Stepwise changes to an antibody Fv modeled against a cold-shock protein

The starting design was an antibody Fv whose heavy chain (HC) and light chain (LC) both rested against a cold-shock protein from Actinomycetota. All structures and binding effects described here are computed predictions, not measurements. Numbering is sequential along each chain, and residues without an HC or LC label belong to the target.

Target: MPQGTIKSFDHGTRSGSLVLDDMTEFAYDTATFQASALAELRIGQRVRFDLEGSGDDRRVTNLQLVSL

Starting design: VH: QVQLQQPGAELVKPGASVKLSCKASGYTGKIALDNWVKQRPGQGLEWIGNVFTHFTMINYNEKFKNKATLTVDTSSSTAYMQLSSLTSDDSAFYYCVRFEGPRKFYWGQGTLVTVSA VL: EIVMTQAAPSVPVTPGESVSISCRSSKSLVEDETIIHLNWFLQRPGQSPQLLIYRASKRSSGVPDRFSGSGSETAFTLRTSRVEAEDVGVYYCMQIVGALFTFGSGTKLELK

Structure prediction before any mutation:
């Protein structure tokens, strides 16, 4: 399951972007954020997620905070 | 294309500190990791630490957390590394390396630090 | 903490020979099915390191096709099929898991 770091969170749209450890960037949309049941995301938070599709334009799903 | 500029050499005395600079040009405003790497003459590459360019996240190799202090100045696109309490073991070549993506490593030409009485 | 091991400190070769350089990690470098956090660098004498391979098997821009990378999980190999004089230098594997870098100790490729 991929892990990454939150790069941005737009409080108005409740969407944003993240980077993998190799700095590959993915966007997450409002639907993905809402499905996470999180109140918000903060820049620098570690997350884990699934990538659906192929290549570097895959869709982020199943977004979760990385806990201990 | 990102290009990194480092001073070529620094001559310093034992016990002193030195602050190394790494100025980026061709910057795109994208988030990156600015890394520092040590290489003693004839030796291997040793990662010191990095800084995310657009927020205050700093990672250190445990070996260097009491030797090196990493900072960035985003307004001047310059990364800094301060080395403290210098000894002859700190005499080395120091690279800055900007990492922006899976195949996007941009290396400076390095600064040769010589610690000599 | 991830330890990177390159068991061979040097490999002497004859021009035109095929060689393989090995690297092992103390933990899996696989992020998902297609993302492996293993890179290979070549440092030629007097130069900064140059990226050869990223994600274990993908060649960087401008890297000759005689270079290939293979492996997964904790065991990785860099191969060059026909060594040329310009291939002389030190080869480093490097991992990036957690945005923390670790270099292997390096393997020097020397012409006989």
């Amino acid at each position: 399951m991929p892990q990454g770091t939150i790069k941005s969170f737009d409080h108005g749209t409740r969407s944003g972007s993240l980077v993998l450890d190799d700095m590959t960037e993915f966007a997450y949309d409002t639907a993905t954020f809402q499905a996470s049941a999180l109140a918000e995301l903060r820049i620098g938070q570690r997350v884990r997620f699934d990538l659906e599709g192929s290549g570097d334009d895959r869709r982020v799903t199943n977004l979760q905070l990385v806990s201990l | 294309q990102v290009q990194l500029q480092q001073p070529g050499a620094e001559l310093v005395k034992p016990g002193a500190s030195v602050k190394l600079s790494c100025k980026a040009s061709g910057y795109t405003g994208k988030i990156a990791l600015d890394n520092w790497v040590k290489q003693r003459p004839g030796q291997g590459l040793e990662w010191i630490g990095n800084v995310f360019t657009h927020f205050t996240m700093i990672n250190y190799n445990e070996k260097f957390k009491n030797k090196a202090t990493l900072t960035v100045d985003t307004s001047s696109s310059t990364a800094y590394m301060q080395l403290s309490s210098l000894t002859s073991d700190d005499s080395a070549f120091y690279y800055c390396v900007r990492f922006e993506g899976p195949r996007k490593f941009y290396w400076g030409q390095g600064t040769l630090v010589t610690v000599s009485a | 903490e991830i330890v990177m091991t390159q068991a061979a400190p040097s490999v002497p070769v004859t021009p035109g020979e095929s060689v393989s350089i090995s690297c092992r990690s103390s933990k899996s470098l696989v992020e998902d099915e297609t993302i492996i956090h293993l890179n290979w660098f070549l440092q030629r004498p007097g130069q900064s390191p140059q990226l050869l391979i990223y994600r274990a098997s993908k060649r960087s821009s401008g890297v000759p096709d005689r270079f290939s990378g293979s492996g997964s999980e904790t065991a990785f190999t860099l191969r060059t099929s026909r060594v040329e004089a310009e291939d002389v230098g030190v080869y480093y594997c490097m991992q990036i898991v957690g945005a923390l870098f670790t270099f292997g100790s390096g393997t020097k490729l020397e012409l006989k």

The HC made mostly nonpolar contacts, with HC I31, L33, F52 and F99 surrounding target M23 and HC F55 covering I43 and G44. The LC was more polar, forming salt bridges from LC D32 to R58 and from LC R55 to D22. Each step was compared with the reference, the best design up to that point.

Step 1, LC G98→Q in CDR-L3, ranked worse than the starting design. The backbone hydrogen bond to D21 persisted, and the HC gained contacts with I6 and K7, so the contacts did not explain the decline.

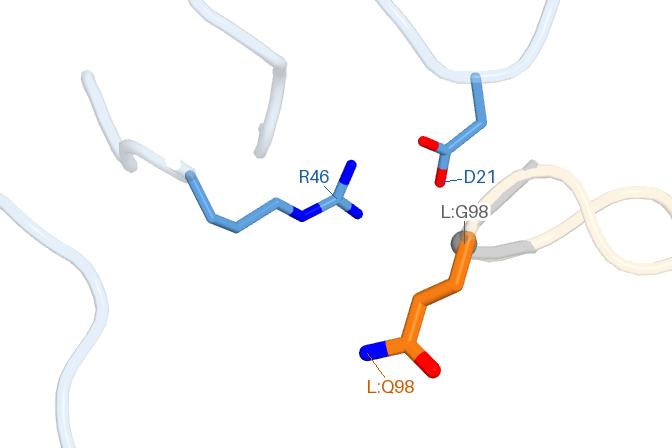
LC G98→Q near target D21 and R46, with the old side chain in gray, the new one in orange and target residues in blue. Here and below, any dashes link polar atoms that lie close in one sampled model; the description keeps to bonds found in a majority of the models.

In step 2, HC F99→Y/LC E31→L was expected to reduce affinity. The tyrosine in CDR-H3 added a hydrogen bond to the D22 backbone. The leucine in CDR-L1 reached L20 and removed a negative charge near D21, but gave up the glutamate's hydrogen bond to the Q3 backbone. Either change could have been responsible.

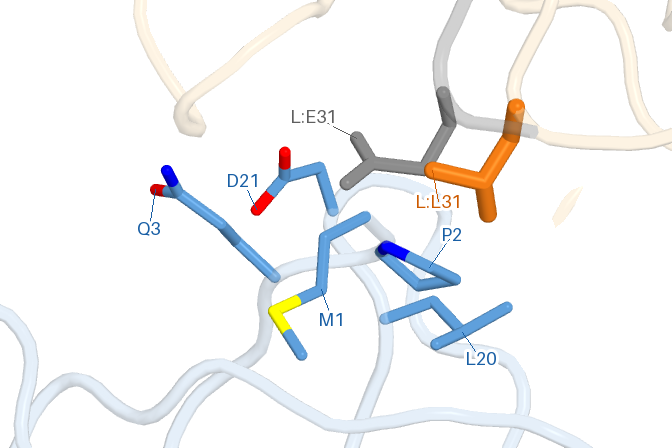
LC E31→L with target P2, Q3, L20 and D21.

Step 3, LC E31→D/I96→F, was far inferior by the score. LC E31 had lain against P2 and LC I96 against D22, but the variant could not be placed reliably on the target, leaving no new contacts to interpret.

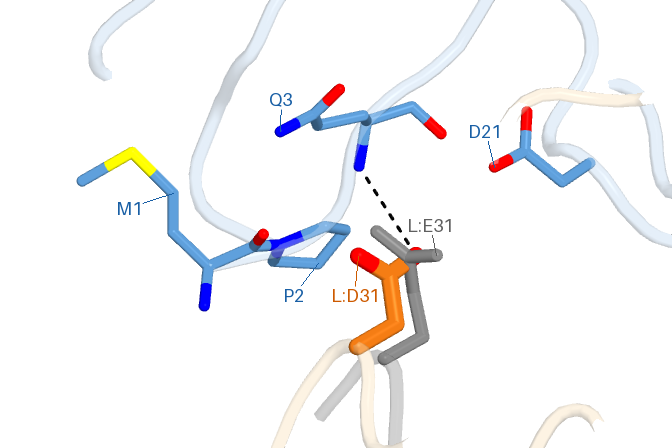
LC E31→D with target M1, P2, Q3 and D21.

HC F52→Y/P102→L, in step 4, was expected to hurt. The tyrosine in CDR-H2 still met M23, while the leucine in CDR-H3 traded proline's packing against D22 for a hydrogen bond between backbones. HC I31 also reached V19. Losing the rigid proline may have mattered, but it was not changed alone.

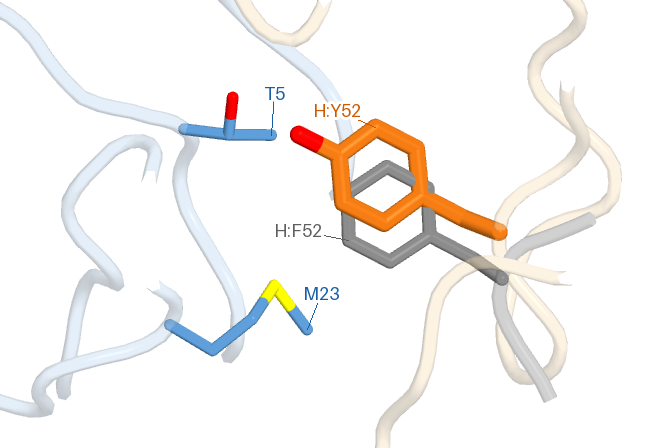
HC F52→Y with target T5 and M23.

Step 5 introduced LC D32→L/I96→N and ranked worse. The leucine gave up the salt bridge to R58, bonding to it through its own backbone and settling against P2, L20, F26 and L51. The asparagine only grazed D22. The Fv shifted, rearranging HC contacts around K7, I43 and G44. The added nonpolar contact apparently did not offset the losses.

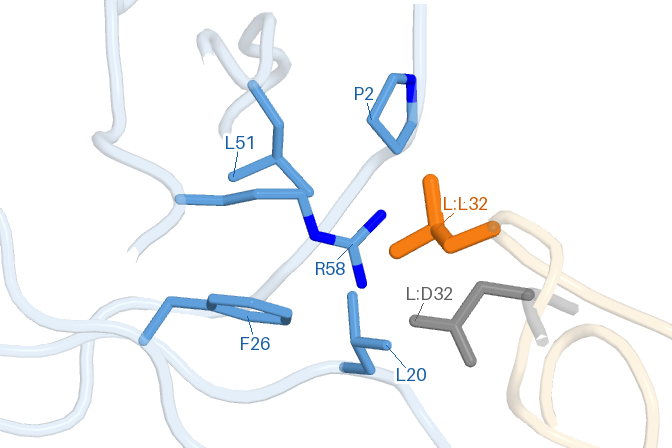
LC D32→L with target P2, L20, F26, L51 and R58, the old binder laid onto the new pose.

In step 6, LC E31→Y/G98→R was expected to reduce affinity sharply. The tyrosine kept the hydrogen bond to Q3 and spread over P2, Q3 and L20. The arginine kept the backbone bond to D21 but brought a positive charge close to R46, a plausible but untested source of the penalty.

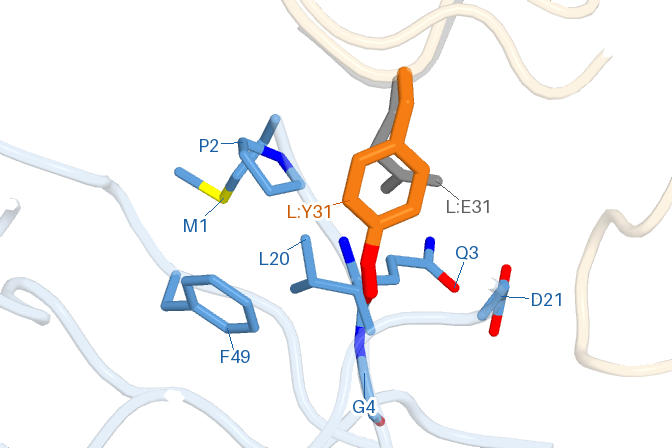
LC E31→Y with target P2, Q3, L20 and D21.

Step 7, LC E31→S, ranked level with the reference and was not kept. Serine only brushed M1, P2 and L20. The glutamate's packing and hydrogen bond thus seemed dispensable, perhaps because its repulsion from D21 offset them.

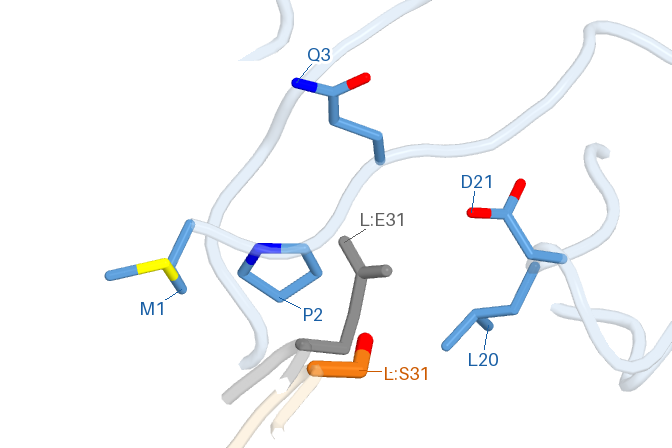
LC E31→S with target M1, P2, Q3 and D21.

HC G101→S, in step 8, was expected to make little difference, and the starting design remained the reference. Both glycine and serine at this CDR-H3 position made only marginal contact with D22 and M23.

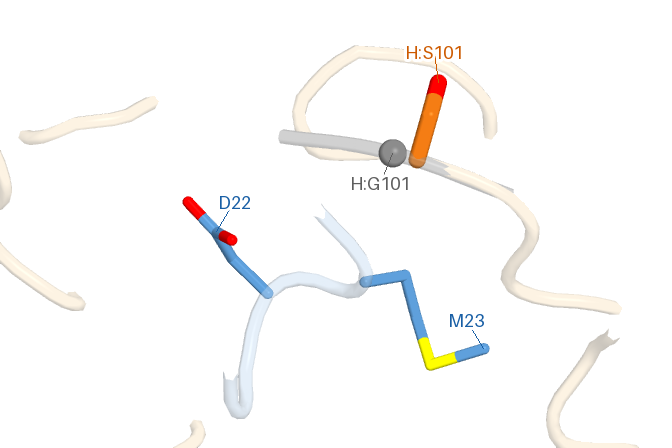
HC G101→S with target D22 and M23.

Step 9, HC I31→F in CDR-H1, was expected to enhance affinity and became the reference. Isoleucine had lain against K7 and M23; phenylalanine kept both and added V19. The broader ring probably covered more of the nonpolar surface offered by these strand residues, including the hydrocarbon stem of the lysine.

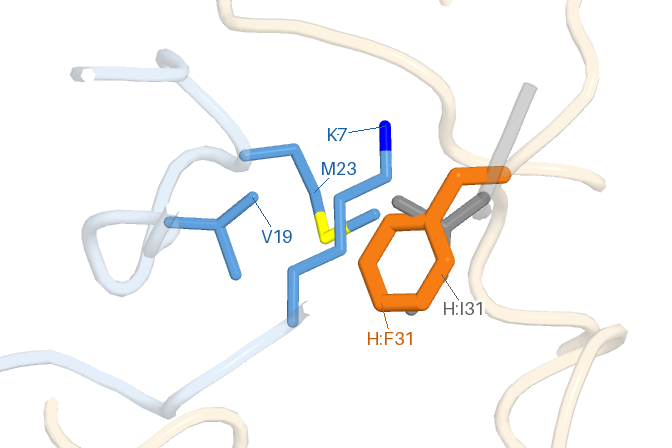
HC I31→F with target K7, V19 and M23.

In step 10, LC I35→L/G98→Q ranked far worse than this new reference. The leucine in CDR-L1 pressed against L20, which the isoleucine only skirted in the reference. The glutamine retained the backbone bond to D21, but LC H37 lost its contact with that aspartate.

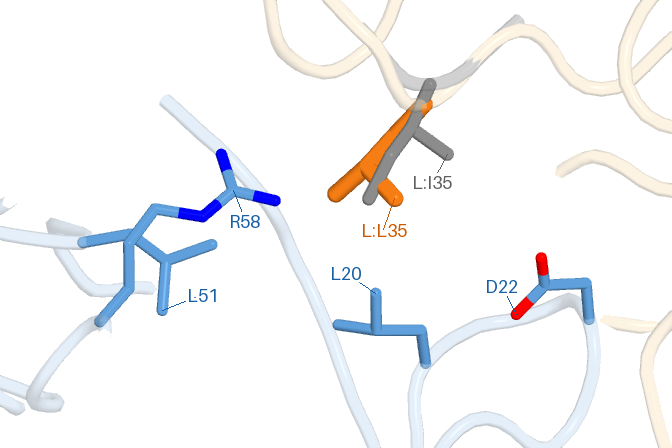
LC I35→L with target L20, D22, L51 and R58.

Step 11 made LC G98→Q alone and was also far inferior by the score. The bond to D21 survived, while HC F52 lost contact with M23. Glutamine alone could therefore account for the previous result, leaving the effect of LC I35→L unresolved.

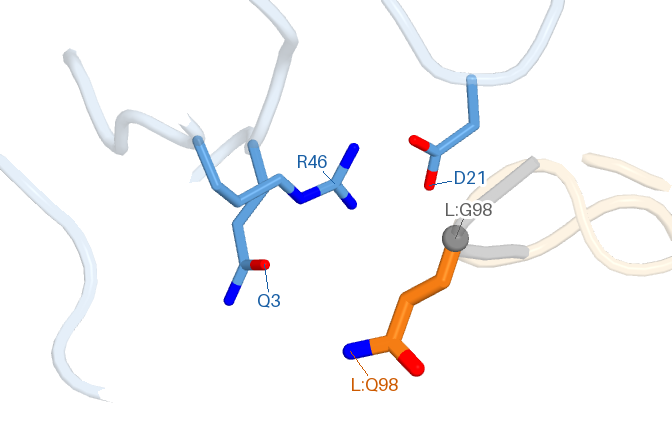
LC G98→Q with target Q3, D21 and R46.

HC A32→S/F52→W, in step 12, was expected to help, and both changes were carried forward. Serine, like alanine, hardly reached M23. Tryptophan exchanged phenylalanine's contact with T5 for one with V19 and kept M23. HC F55 took up T5, and HC H54 gained packing and a hydrogen bond to the backbone at K7, although HC L33 drew away from M23. The larger ring may have suited the V19 and M23 surface, but its contribution was not isolated.

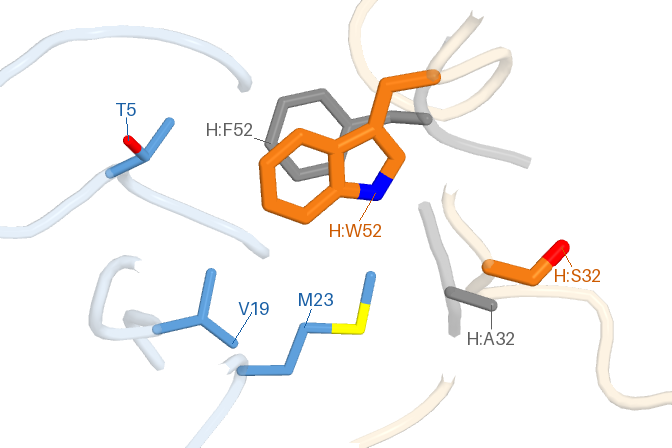
HC A32→S/F52→W with target T5, V19 and M23.

Step 13 applied LC G98→Q to this reference and ranked far worse. Glycine had bonded to D21 through its backbone, whereas the glutamine variant yielded no dependable binding arrangement. This change had now been unfavorable on three different backgrounds.

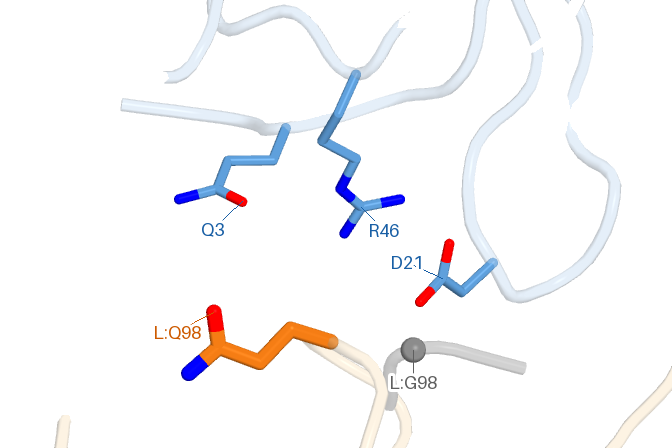
LC G98→Q with target Q3, D21 and R46.

In step 14, LC I35→R was expected to hurt substantially. Arginine kept the contact with L20 and added F26, but placed its charge near R58. The HC contacts also rearranged, with HC H54 losing its hold on K7. Repulsion from R58 and burial of a charge against nonpolar residues were likely costs.

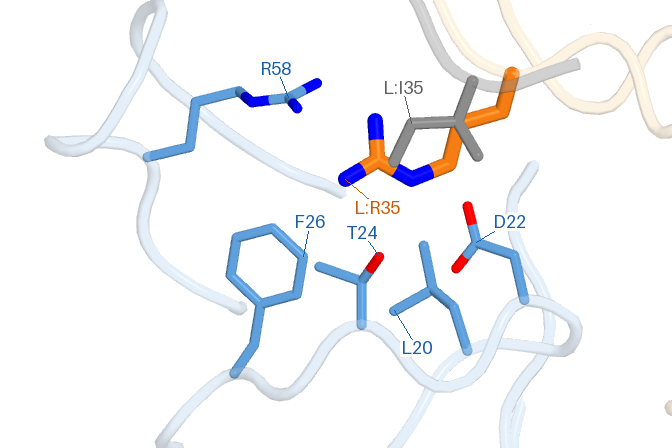
LC I35→R with target L20, F26 and R58.

Step 15, HC F99→H/LC G98→M, scored about the same as the reference and was not adopted. Histidine preserved phenylalanine's contacts with D22 and M23. Methionine kept the backbone bond to D21 and lay against R46. Unless the two changes offset each other, this suggested that bulk alone was not the difficulty at LC 98, and that an uncharged, nonpolar side chain could fit there.

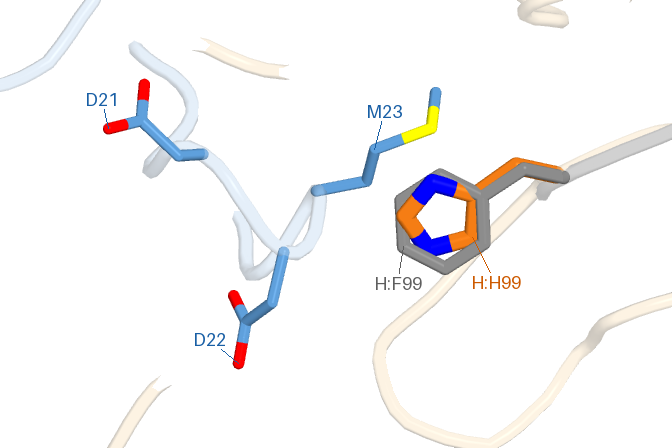
HC F99→H with target D21, D22 and M23.

HC P102→G/LC I35→N, in step 16, was expected to reduce affinity greatly. It removed the side chains that had rested on D22 and L20, respectively, and the resulting complex was too uncertain to interpret. A looser CDR-H3 or a polar group facing L20 could have contributed.

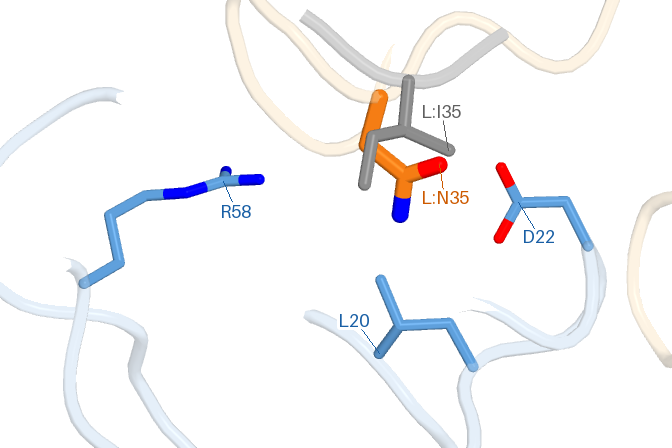
LC I35→N with target L20, D22 and R58.

Step 17, HC L33→T/LC T34→D, was superior by the score and became the reference. The threonine in CDR-H1 sat against M23, which leucine had by then scarcely reached. The aspartate in CDR-L1 turned a hydrogen bond with R58 into a salt bridge. HC F31 moved from M23 to I43, HC W52 gained T5 and LC D32 gained L51, while HC H54 released K7. Both local changes were chemically sensible, and the credit could not be divided.

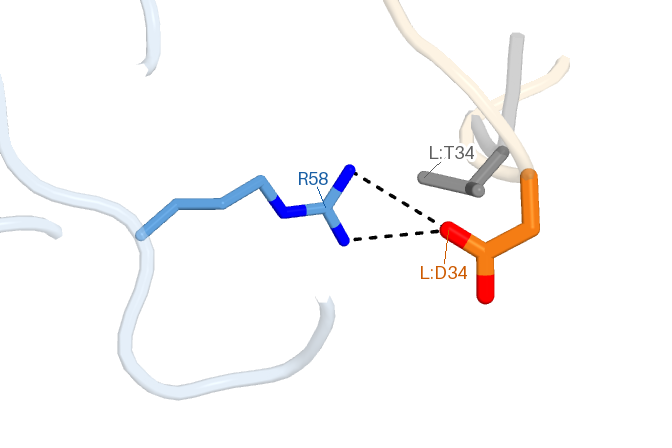
LC T34→D with target R58.

This design was the best overall. It carried HC I31→F/A32→S/L33→T/F52→W and LC T34→D, ranked far better than the starting design, and had a confidently predicted interface.

Final design: VH: QVQLQQPGAELVKPGASVKLSCKASGYTGKFSTDNWVKQRPGQGLEWIGNVWTHFTMINYNEKFKNKATLTVDTSSSTAYMQLSSLTSDDSAFYYCVRFEGPRKFYWGQGTLVTVSA VL: EIVMTQAAPSVPVTPGESVSISCRSSKSLVEDEDIIHLNWFLQRPGQSPQLLIYRASKRSSGVPDRFSGSGSETAFTLRTSRVEAEDVGVYYCMQIVGALFTFGSGTKLELK

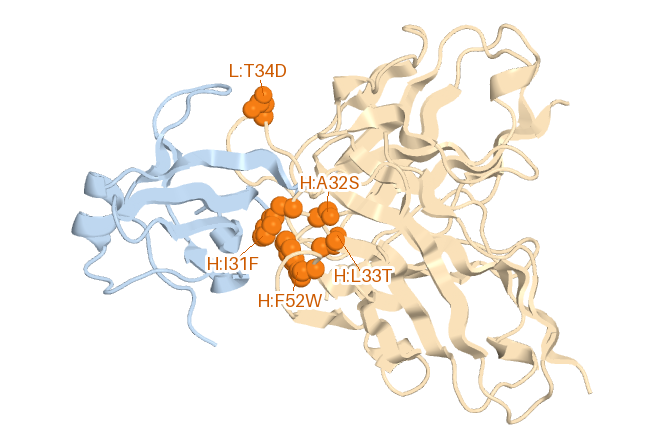
The whole final complex, with the target in pale blue, the binder in pale orange and side chains that differ from the start as orange spheres.

Overall, the predictions favored large aromatic side chains over the target surface formed by T5, K7, V19, M23, I43 and G44. HC F31, W52 and F55 covered it, with the smaller HC T33 against M23. Only HC I31→F was shown to help the ranking on its own. Around R58 the favored design was acidic: LC D32, E33 and D34 all formed salt bridges to it, with nonpolar LC I35 lying against L20 alongside. Between these regions, D21 and D22 were held by the salt bridge from LC R55, the backbone of LC G98, and packing from HC F99, HC P102, LC H37 and LC I96. LC 31 and HC 101 each tolerated serine.

The predictions argued most clearly against glutamine at LC 98 and against arginine at LC 35, beside R58. Evidence from paired changes also advised caution with a positive charge near R46 and with replacing LC D32, LC I96 or HC P102. Extra contacts did not by themselves bring a better ranking, and the favored design combined broader aromatic coverage with charges complementary to the target.